Engineer: The target is a charged multivesicular body protein from Pentapetalae, possibly one domain of it: MNLFNKKPDPKEALRDSKRGMQNATRGLEKEIGALQQEEKKLVAEIKRTAKTGNEAATKILARQLIRLRQQIANLQGSRAQMRHAQSSVAVGLKGANKAMETMNKWRLKSK

The starting nanobody is: DVQLQASGGGSVQAGGSLRLSCVASQNIAGFDFLGWYRQVPGSQRERVALIIAGLALYAGSVEGRFTISRDNAKNSIYLQMNNLKPEDSAVYYCRAEGSGDYWGQGTQVTVSS

Computed backbone of the complex, before any changes:
């Protein structure tokens, strides 16, 4: 059997890699938007709680806001990585798989 | 150990303005909870303004008139007080809380009608 028949088509592999990165980027953008909505709700809750004078509850909520902002920042970094990969012909499937793996980890932690 | 030095108090006519400053002896960038409190003799110390998680929060009696801020480069916390009223007269204390809970020595604000 001829090994030439098993050699991957470089153009088809690159097109598949680009499509995979575009799908992962849309997933990251959706998740970032959802967390930003949660951030707005948490800020409103912190403001209400602070007006009641309950400092202990206000501090607990503020620590949750700090964690939520860190999660958003991490996903924004992953999105920037994916957007850079989308503008580069040389970036392969490994970049897209890493971004998808990161997004899946954040979804599991946020439950 | 962190020391807070409050300043900027004084006497002012009603409707006037003052700016309080609080300088920390060490870096305050890691503190989660920064605030200004005030106390009239014989009363409990009351929260006036608070920075927590980057949010500025105010007592209803001062909302719209007072502005709390911080400058991490100067290790400082500020309270801009506008449209002052006689009921704003008190000793004002700054607070920084994080790994410890630290208070300034106070600065007197006196507003005359």
């Amino acid at each position: 059997m001829n090994l030439f028949n098993k050699k991957p088509d470089p153009k088809e592999a690159l097109r598949d890699s680009k499509r995979g990165m575009q799908n992962a980027t849309r997933g990251l953008e959706k998740e970032i938007g959802a967390l930003q909505q949660e951030e707005k709700k948490l800020v409103a809750e912190i403001k209400r709680t602070a007006k009641t004078g309950n400092e202990a509850a206000t501090k607990i909520l503020a620590r949750q806001l700090i964690r939520l902002r860190q999660q958003i920042a991490n996903l924004q970094g992953s999105r920037a990585q994916m957007r850079h990969a989308q503008s580069s012909v040389a970036v392969g499937l490994k970049g897209a798989n890493k971004a998808m793996e990161t997004m899946n980890k954040w979804r599991l932690k946020s439950k | 150990d962190v020391q807070l030095q409050a300043s900027g108090g004084g006497s002012v006519q009603a409707g006037g303005s003052l700016r309080l400053s609080c300088v920390a002896s060490q870096n305050i960038a890691g503190f989660d909870f920064l605030g200004w409190y005030r106390q009239v003799p014989g009363s409990q110390r009351e929260r006036v303004a608070l920075i927590i998680a980057g949010l500025a929060l105010y007592a209803g009696s001062v909302e719209g008139r007072f502005t709390i801020s911080r400058d991490n480069a100067k290790n400082s916390i500020y309270l801009q007080m506008n449209n002052l009223k006689p009921e704003d007269s008190a000793v004002y204390y700054c607070r920084a809380e994080g790994s410890g809970d630290y208070w300034g020595q106070g600065t007197q604000v006196t507003v005359s009608s």

Analyst: All structures and binding changes here come from computation on predicted interfaces, not from measurement.

Engineer: Numbering sequentially along each chain, the first design changes the binder's D to H at position 32, I to V at position 52 and E to S at position 97. Is it a stronger binder?

Analyst: Yes, it is predicted to be stronger. In CDR1, H32 rests against the target's I66, which D32 only grazed. In CDR2, V52 meets the target's I46 and T58, whereas I52 met K59 and A62. In CDR3, S97 trades a salt bridge to the target's K59 for a hydrogen bond. The binder's F33 and A53 also gain target contacts with T58 and L65 respectively, while its L57 loses A50. No single replacement can take the credit. All three carry forward into the reference, the best design so far.

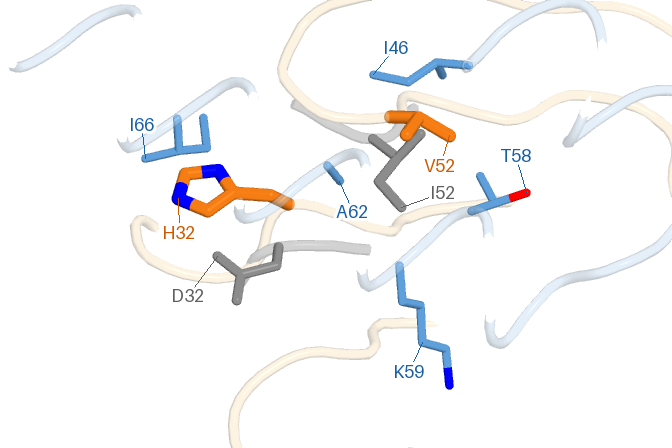
I to V at position 52 and D to H at position 32, with old side chains gray, new ones orange, and target residues I46, T58, K59, A62 and I66 blue. These views use one predicted model apiece and draw its polar contacts as dashes; the description keeps to bonds found in a majority of the models.

Engineer: With V to I at position 52, A to P at position 53 and L to D at position 55, would the binder hold on more firmly?

Analyst: No, far less firmly in the prediction, and no reliable binding arrangement emerges. Proline may distort the backbone that hydrogen-bonds to the target's R69, and aspartate puts a charge where leucine covered the target's nonpolar V43 and I46. Their effects cannot be separated here.

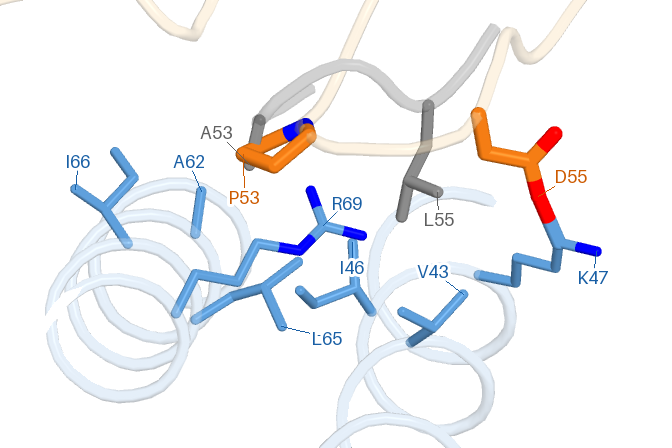
A to P at position 53 and L to D at position 55, near target residues including V43, I46, A62 and R69.

Engineer: Is binding worse or better with S to A at position 97?

Analyst: Worse, as modelled. Alanine still touches the target's K59, but lacks the hydroxyl that hydrogen-bonded to it. The binder's D101 picks up a salt bridge to that lysine, apparently without making up the loss. Position 97 probably benefits from a polar group facing the lysine.

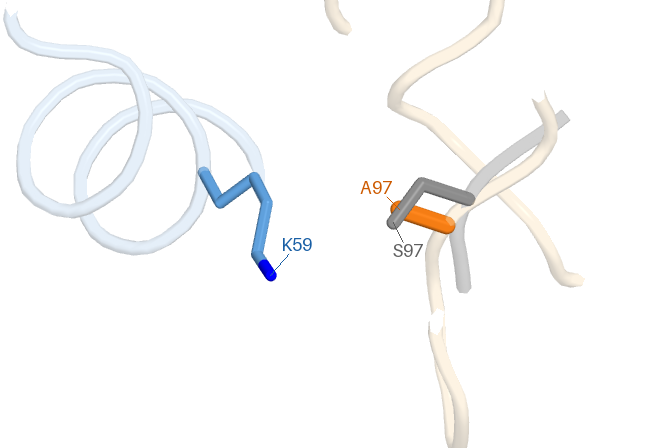
S to A at position 97, beside the target's K59.

Engineer: Is the design with A to V at position 53 a stronger binder?

Analyst: No, it is predicted to be much weaker. Both residues sit against the target's A62, L65 and I66 and make a backbone hydrogen bond to R69, so the contacts don't explain the drop. Valine's two extra methyl groups may crowd a tight spot.

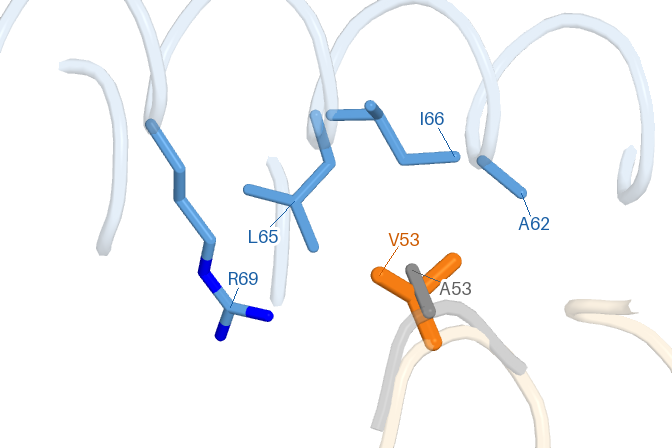
A to V at position 53, with the target's A62, L65, I66 and R69.

Engineer: Would V to T at position 52 give a firmer hold?

Analyst: No, the computed hold is far looser, and the binder cannot be placed with confidence. Threonine is close to valine in shape but swaps a methyl for a hydroxyl. Valine lay against the target's I46 and T58, so burying a polar group there is probably costly.

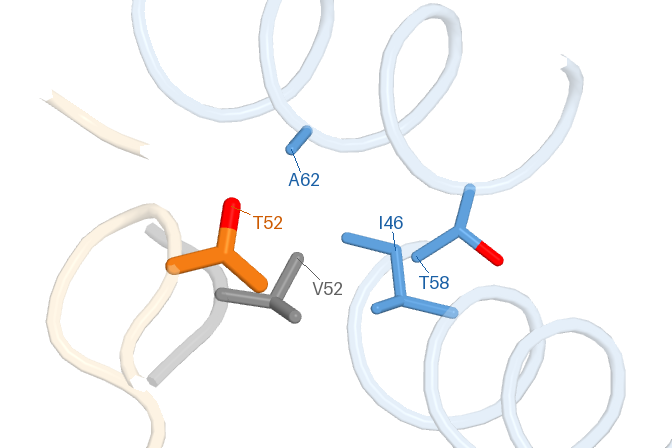
V to T at position 52, with the target's I46, T58 and A62.

Engineer: Is binding worse or better with R to H at position 95?

Analyst: Neither; predicted binding is about unchanged. This CDR3 arginine formed a salt bridge with the target's E55 but also sat near the positive K59, which histidine only brushes. The binder shifts: its F33 moves from the target's E55 and T58 to A62 and R63, its Y37 gains a hydrogen bond to K59, and its V52 leaves I46. Gains and losses may cancel. The reference keeps R95.

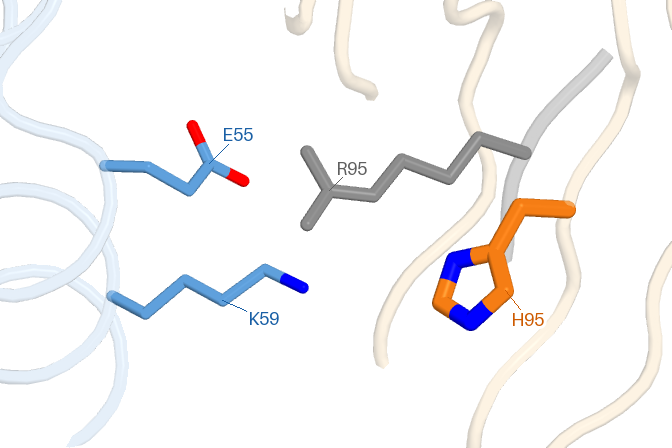
R to H at position 95, with the target's E55 and K59.

Engineer: Do L to R at position 50, V to L at position 52 and L to G at position 57 make a stronger binder?

Analyst: No, a far weaker one is predicted, with no dependable placement. Glycine removes the side chain that leaned on the target's K47, leucine adds bulk by its I46 and T58, and arginine brings charge where L50 skimmed its A50. Any of these could contribute.

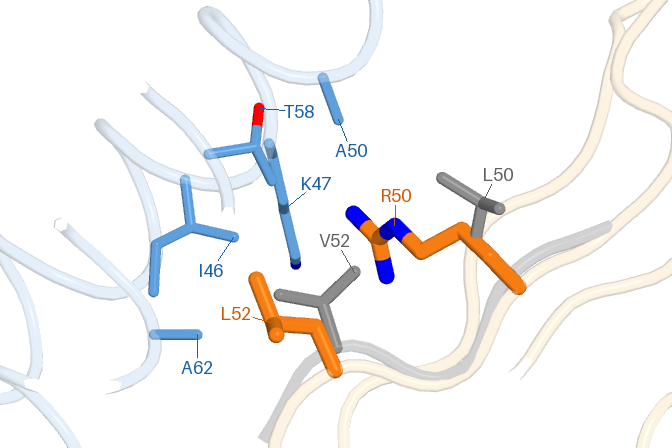
V to L at position 52 and L to R at position 50, overlaid on the reference's pose near the target's I46, A50 and T58.

Engineer: With L to R at position 55 alone, would the binder grip more firmly?

Analyst: No, much less firmly, as computed, and it finds no convincing position. Leucine covered the target's V43 and I46. A long, charged side chain probably suits that hydrophobic patch poorly, especially with the target's positive K47 and R69 nearby.

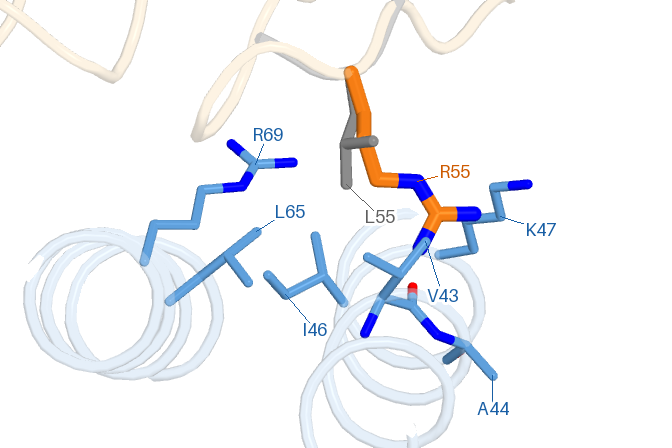
L to R at position 55, overlaid on the reference's pose near the target's V43, I46, K47 and R69.

Engineer: Is binding worse or better with L to I at position 57?

Analyst: Better, by prediction. This CDR2 leucine touched the target's K47, whereas isoleucine lies against A50 and K51, a turn along the helix. The two are equal in size, so branching nearer the backbone seems to fit this surface better. I57 joins the reference.

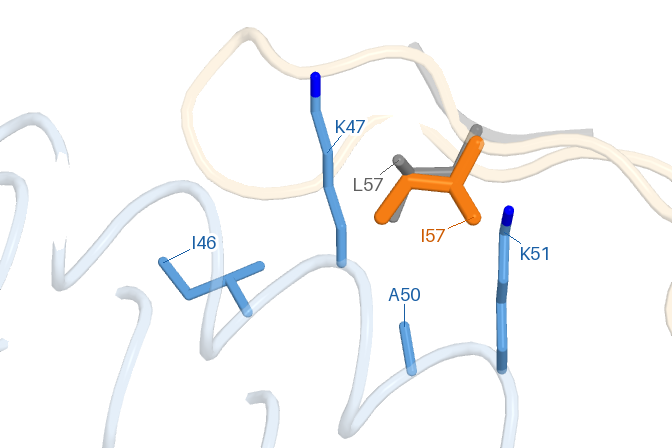
L to I at position 57, with the target's I46, K47, A50 and K51.

Engineer: Is the design with G to D at position 98 a stronger binder?

Analyst: No, it is expected to bind about as well. The CDR3 glycine had no lasting contact, while aspartate makes a backbone hydrogen bond to the target's K59 and a salt bridge to R63. The cost of shedding water may offset those bonds. G98 stays.

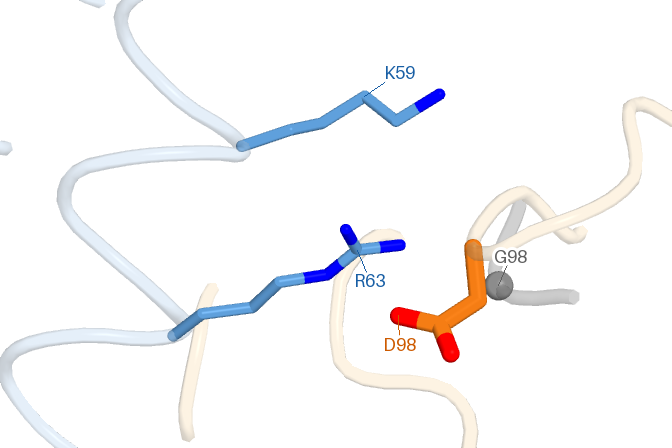
G to D at position 98, with the target's K59 and R63.

Engineer: Would F to W at position 33, L to G at position 50 and I to R at position 57 tighten the hold?

Analyst: No, the predicted hold is far weaker, and the bound arrangement is uncertain. Tryptophan may not fit where phenylalanine met the target's E55, T58 and K59. Arginine puts positive charge near the target's K51, and glycine may loosen CDR2. The blame cannot be assigned to one replacement.

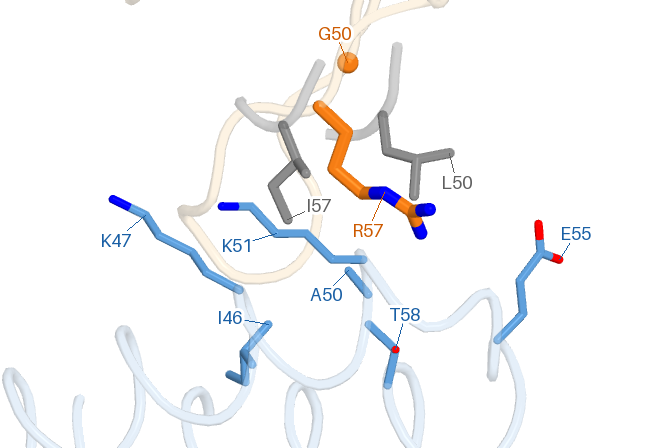
I to R at position 57 and L to G at position 50, near target residues including K47, A50, K51 and E55.

Engineer: Is binding worse or better with L to F at position 55?

Analyst: Far worse, as modelled. Phenylalanine keeps contact with the target's V43, but loses I46 and meets K47 instead. Being hydrophobic seems insufficient here, as the large, flat ring probably cannot settle where leucine did.

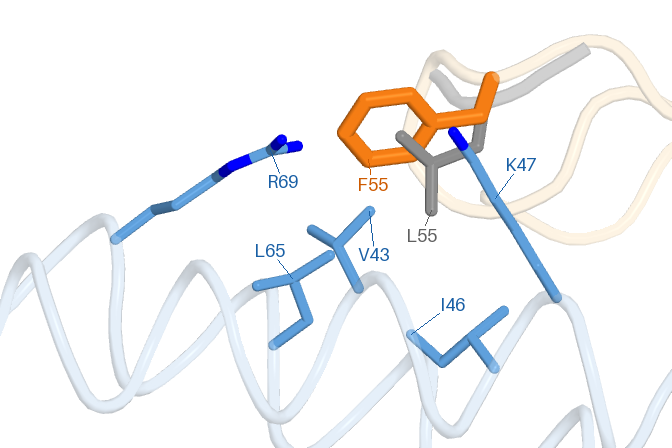
L to F at position 55, near target residues including V43, I46 and K47.

Engineer: Does L to V at position 55 make a stronger binder?

Analyst: Yes, stronger in the prediction. Valine touches the target's V43 and I46 and adds K47, suggesting that a compact nonpolar side chain nests best here. The gain comes even though the binder's Y37 loses its hydrogen bond to the target's E55, and the binder's A53 loses contact with L65. V55 enters the reference.

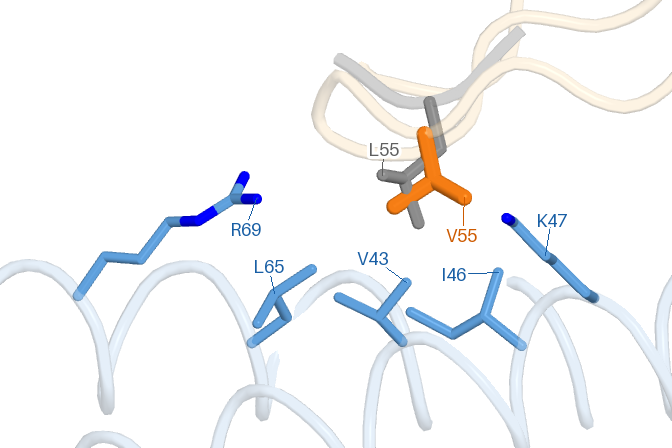
L to V at position 55, near target residues including V43, I46 and K47.

Engineer: With G to D at position 98, S to T at position 99 and G to L at position 100, would the binder hold on more firmly?

Analyst: No, about as firmly as before, as computed. D98 adds a backbone hydrogen bond to the target's K59, but positions 99 and 100 make no consistent contact before or after. This stretch of CDR3 seems peripheral, and the reference stands.

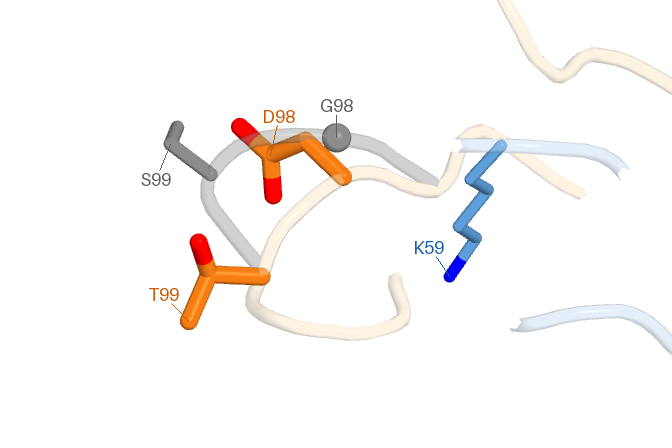
G to D at position 98 and S to T at position 99, with the target's K59.

Engineer: Is binding worse or better with A to T at position 56, G to D at position 98 and S to T at position 99?

Analyst: Neither; the prediction hardly moves. Position 56 only grazes the target's K47 either way, D98 brushes its K59, and T99 has no steady partner. The binder's Y37 regains its hydrogen bond to the target's E55 without evident benefit. None of these replacements is kept.

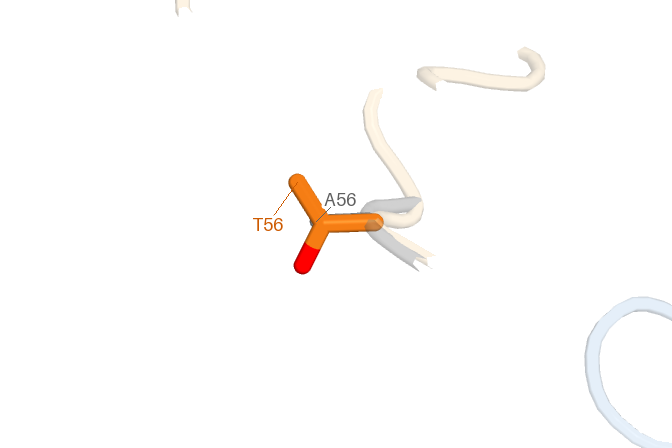
A to T at position 56, with no target residue close enough to draw.

Engineer: Is the design with G to A at position 54, A to P at position 56 and I to L at position 57 a stronger binder?

Analyst: No, it is predicted to be weaker. Positions 54 and 56 still just skim the target's R69 and K47. In the reference, I57 now spans the target's K47, A50 and K51, but leucine keeps only K47. The binder's V55 also loses I46, though its A53 regains L65. This agrees with the earlier comparison at position 57, but the other two replacements may also reshape the loop.

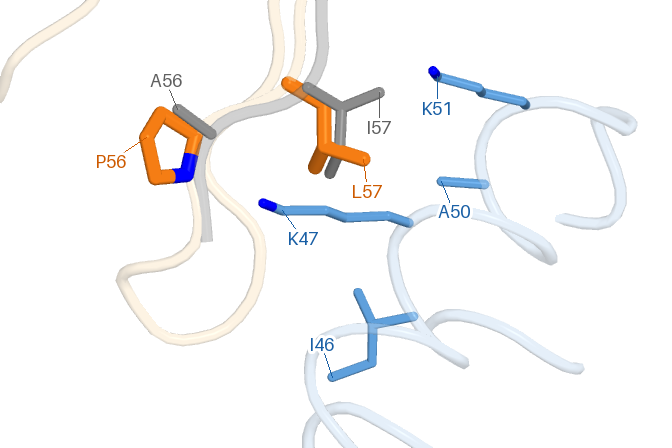
I to L at position 57 and A to P at position 56, with the target's I46, K47, A50 and K51.

Engineer: Would G to D at position 98, alone on the present reference, give a firmer hold?

Analyst: No, the expected hold is about the same. Glycine had no stable contact, and this time aspartate scarcely reaches the target's K59 and forms no salt bridge. The reference is unchanged.

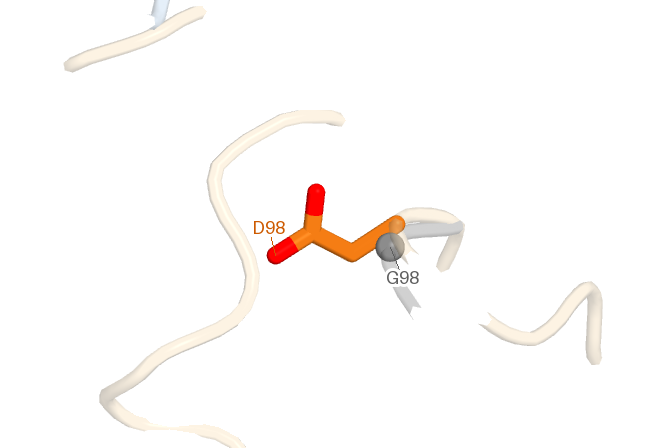
G to D at position 98, with no target residue near enough to show.

Engineer: Which design is best overall?

Analyst: The one combining D to H at position 32, I to V at position 52, L to V at position 55, L to I at position 57 and E to S at position 97. It is predicted to bind far better than the start, with moderate confidence in its interface.

Its sequence is: DVQLQASGGGSVQAGGSLRLSCVASQNIAGFHFLGWYRQVPGSQRERVALIVAGVAIYAGSVEGRFTISRDNAKNSIYLQMNNLKPEDSAVYYCRASGSGDYWGQGTQVTVSS

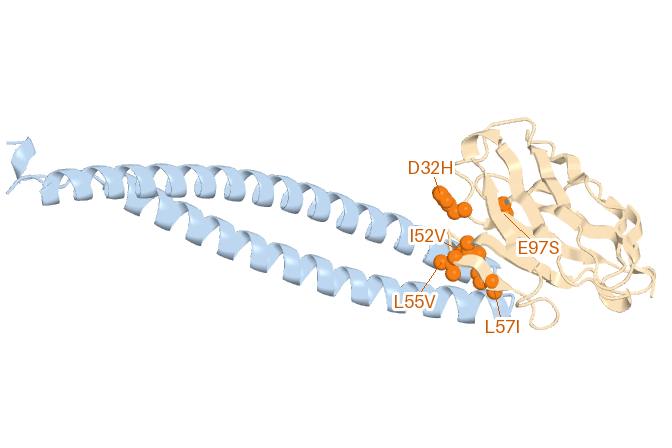
The final complex, with the target pale blue, the binder pale orange and side chains that differ from the start as orange spheres.

Engineer: What does this target want from a binder?

Analyst: The predictions favor a closely fitted, nonpolar CDR2 against the target's helices. That means valine at 52 on the target's I46 and T58, and a small alanine at 53 on A62 and I66, with its backbone bonded to R69. Valine suits 55, on the target's V43, I46 and K47, and isoleucine suits 57, along K47, A50 and K51.

Around that core, the binder's H32 rests on the target's I66, its F33 on E55, T58 and K59, and its framework R47 bonds to the backbone of K51. Position 97 favors a side chain that hydrogen-bonds to the target's K59. The binder's R95 pairs with E55, though histidine does about as well.

The predictions argue against a polar group at 52, extra bulk at 53, and charge or an aromatic ring at 55, while the replacements at 98 to 100 bring no clear gain.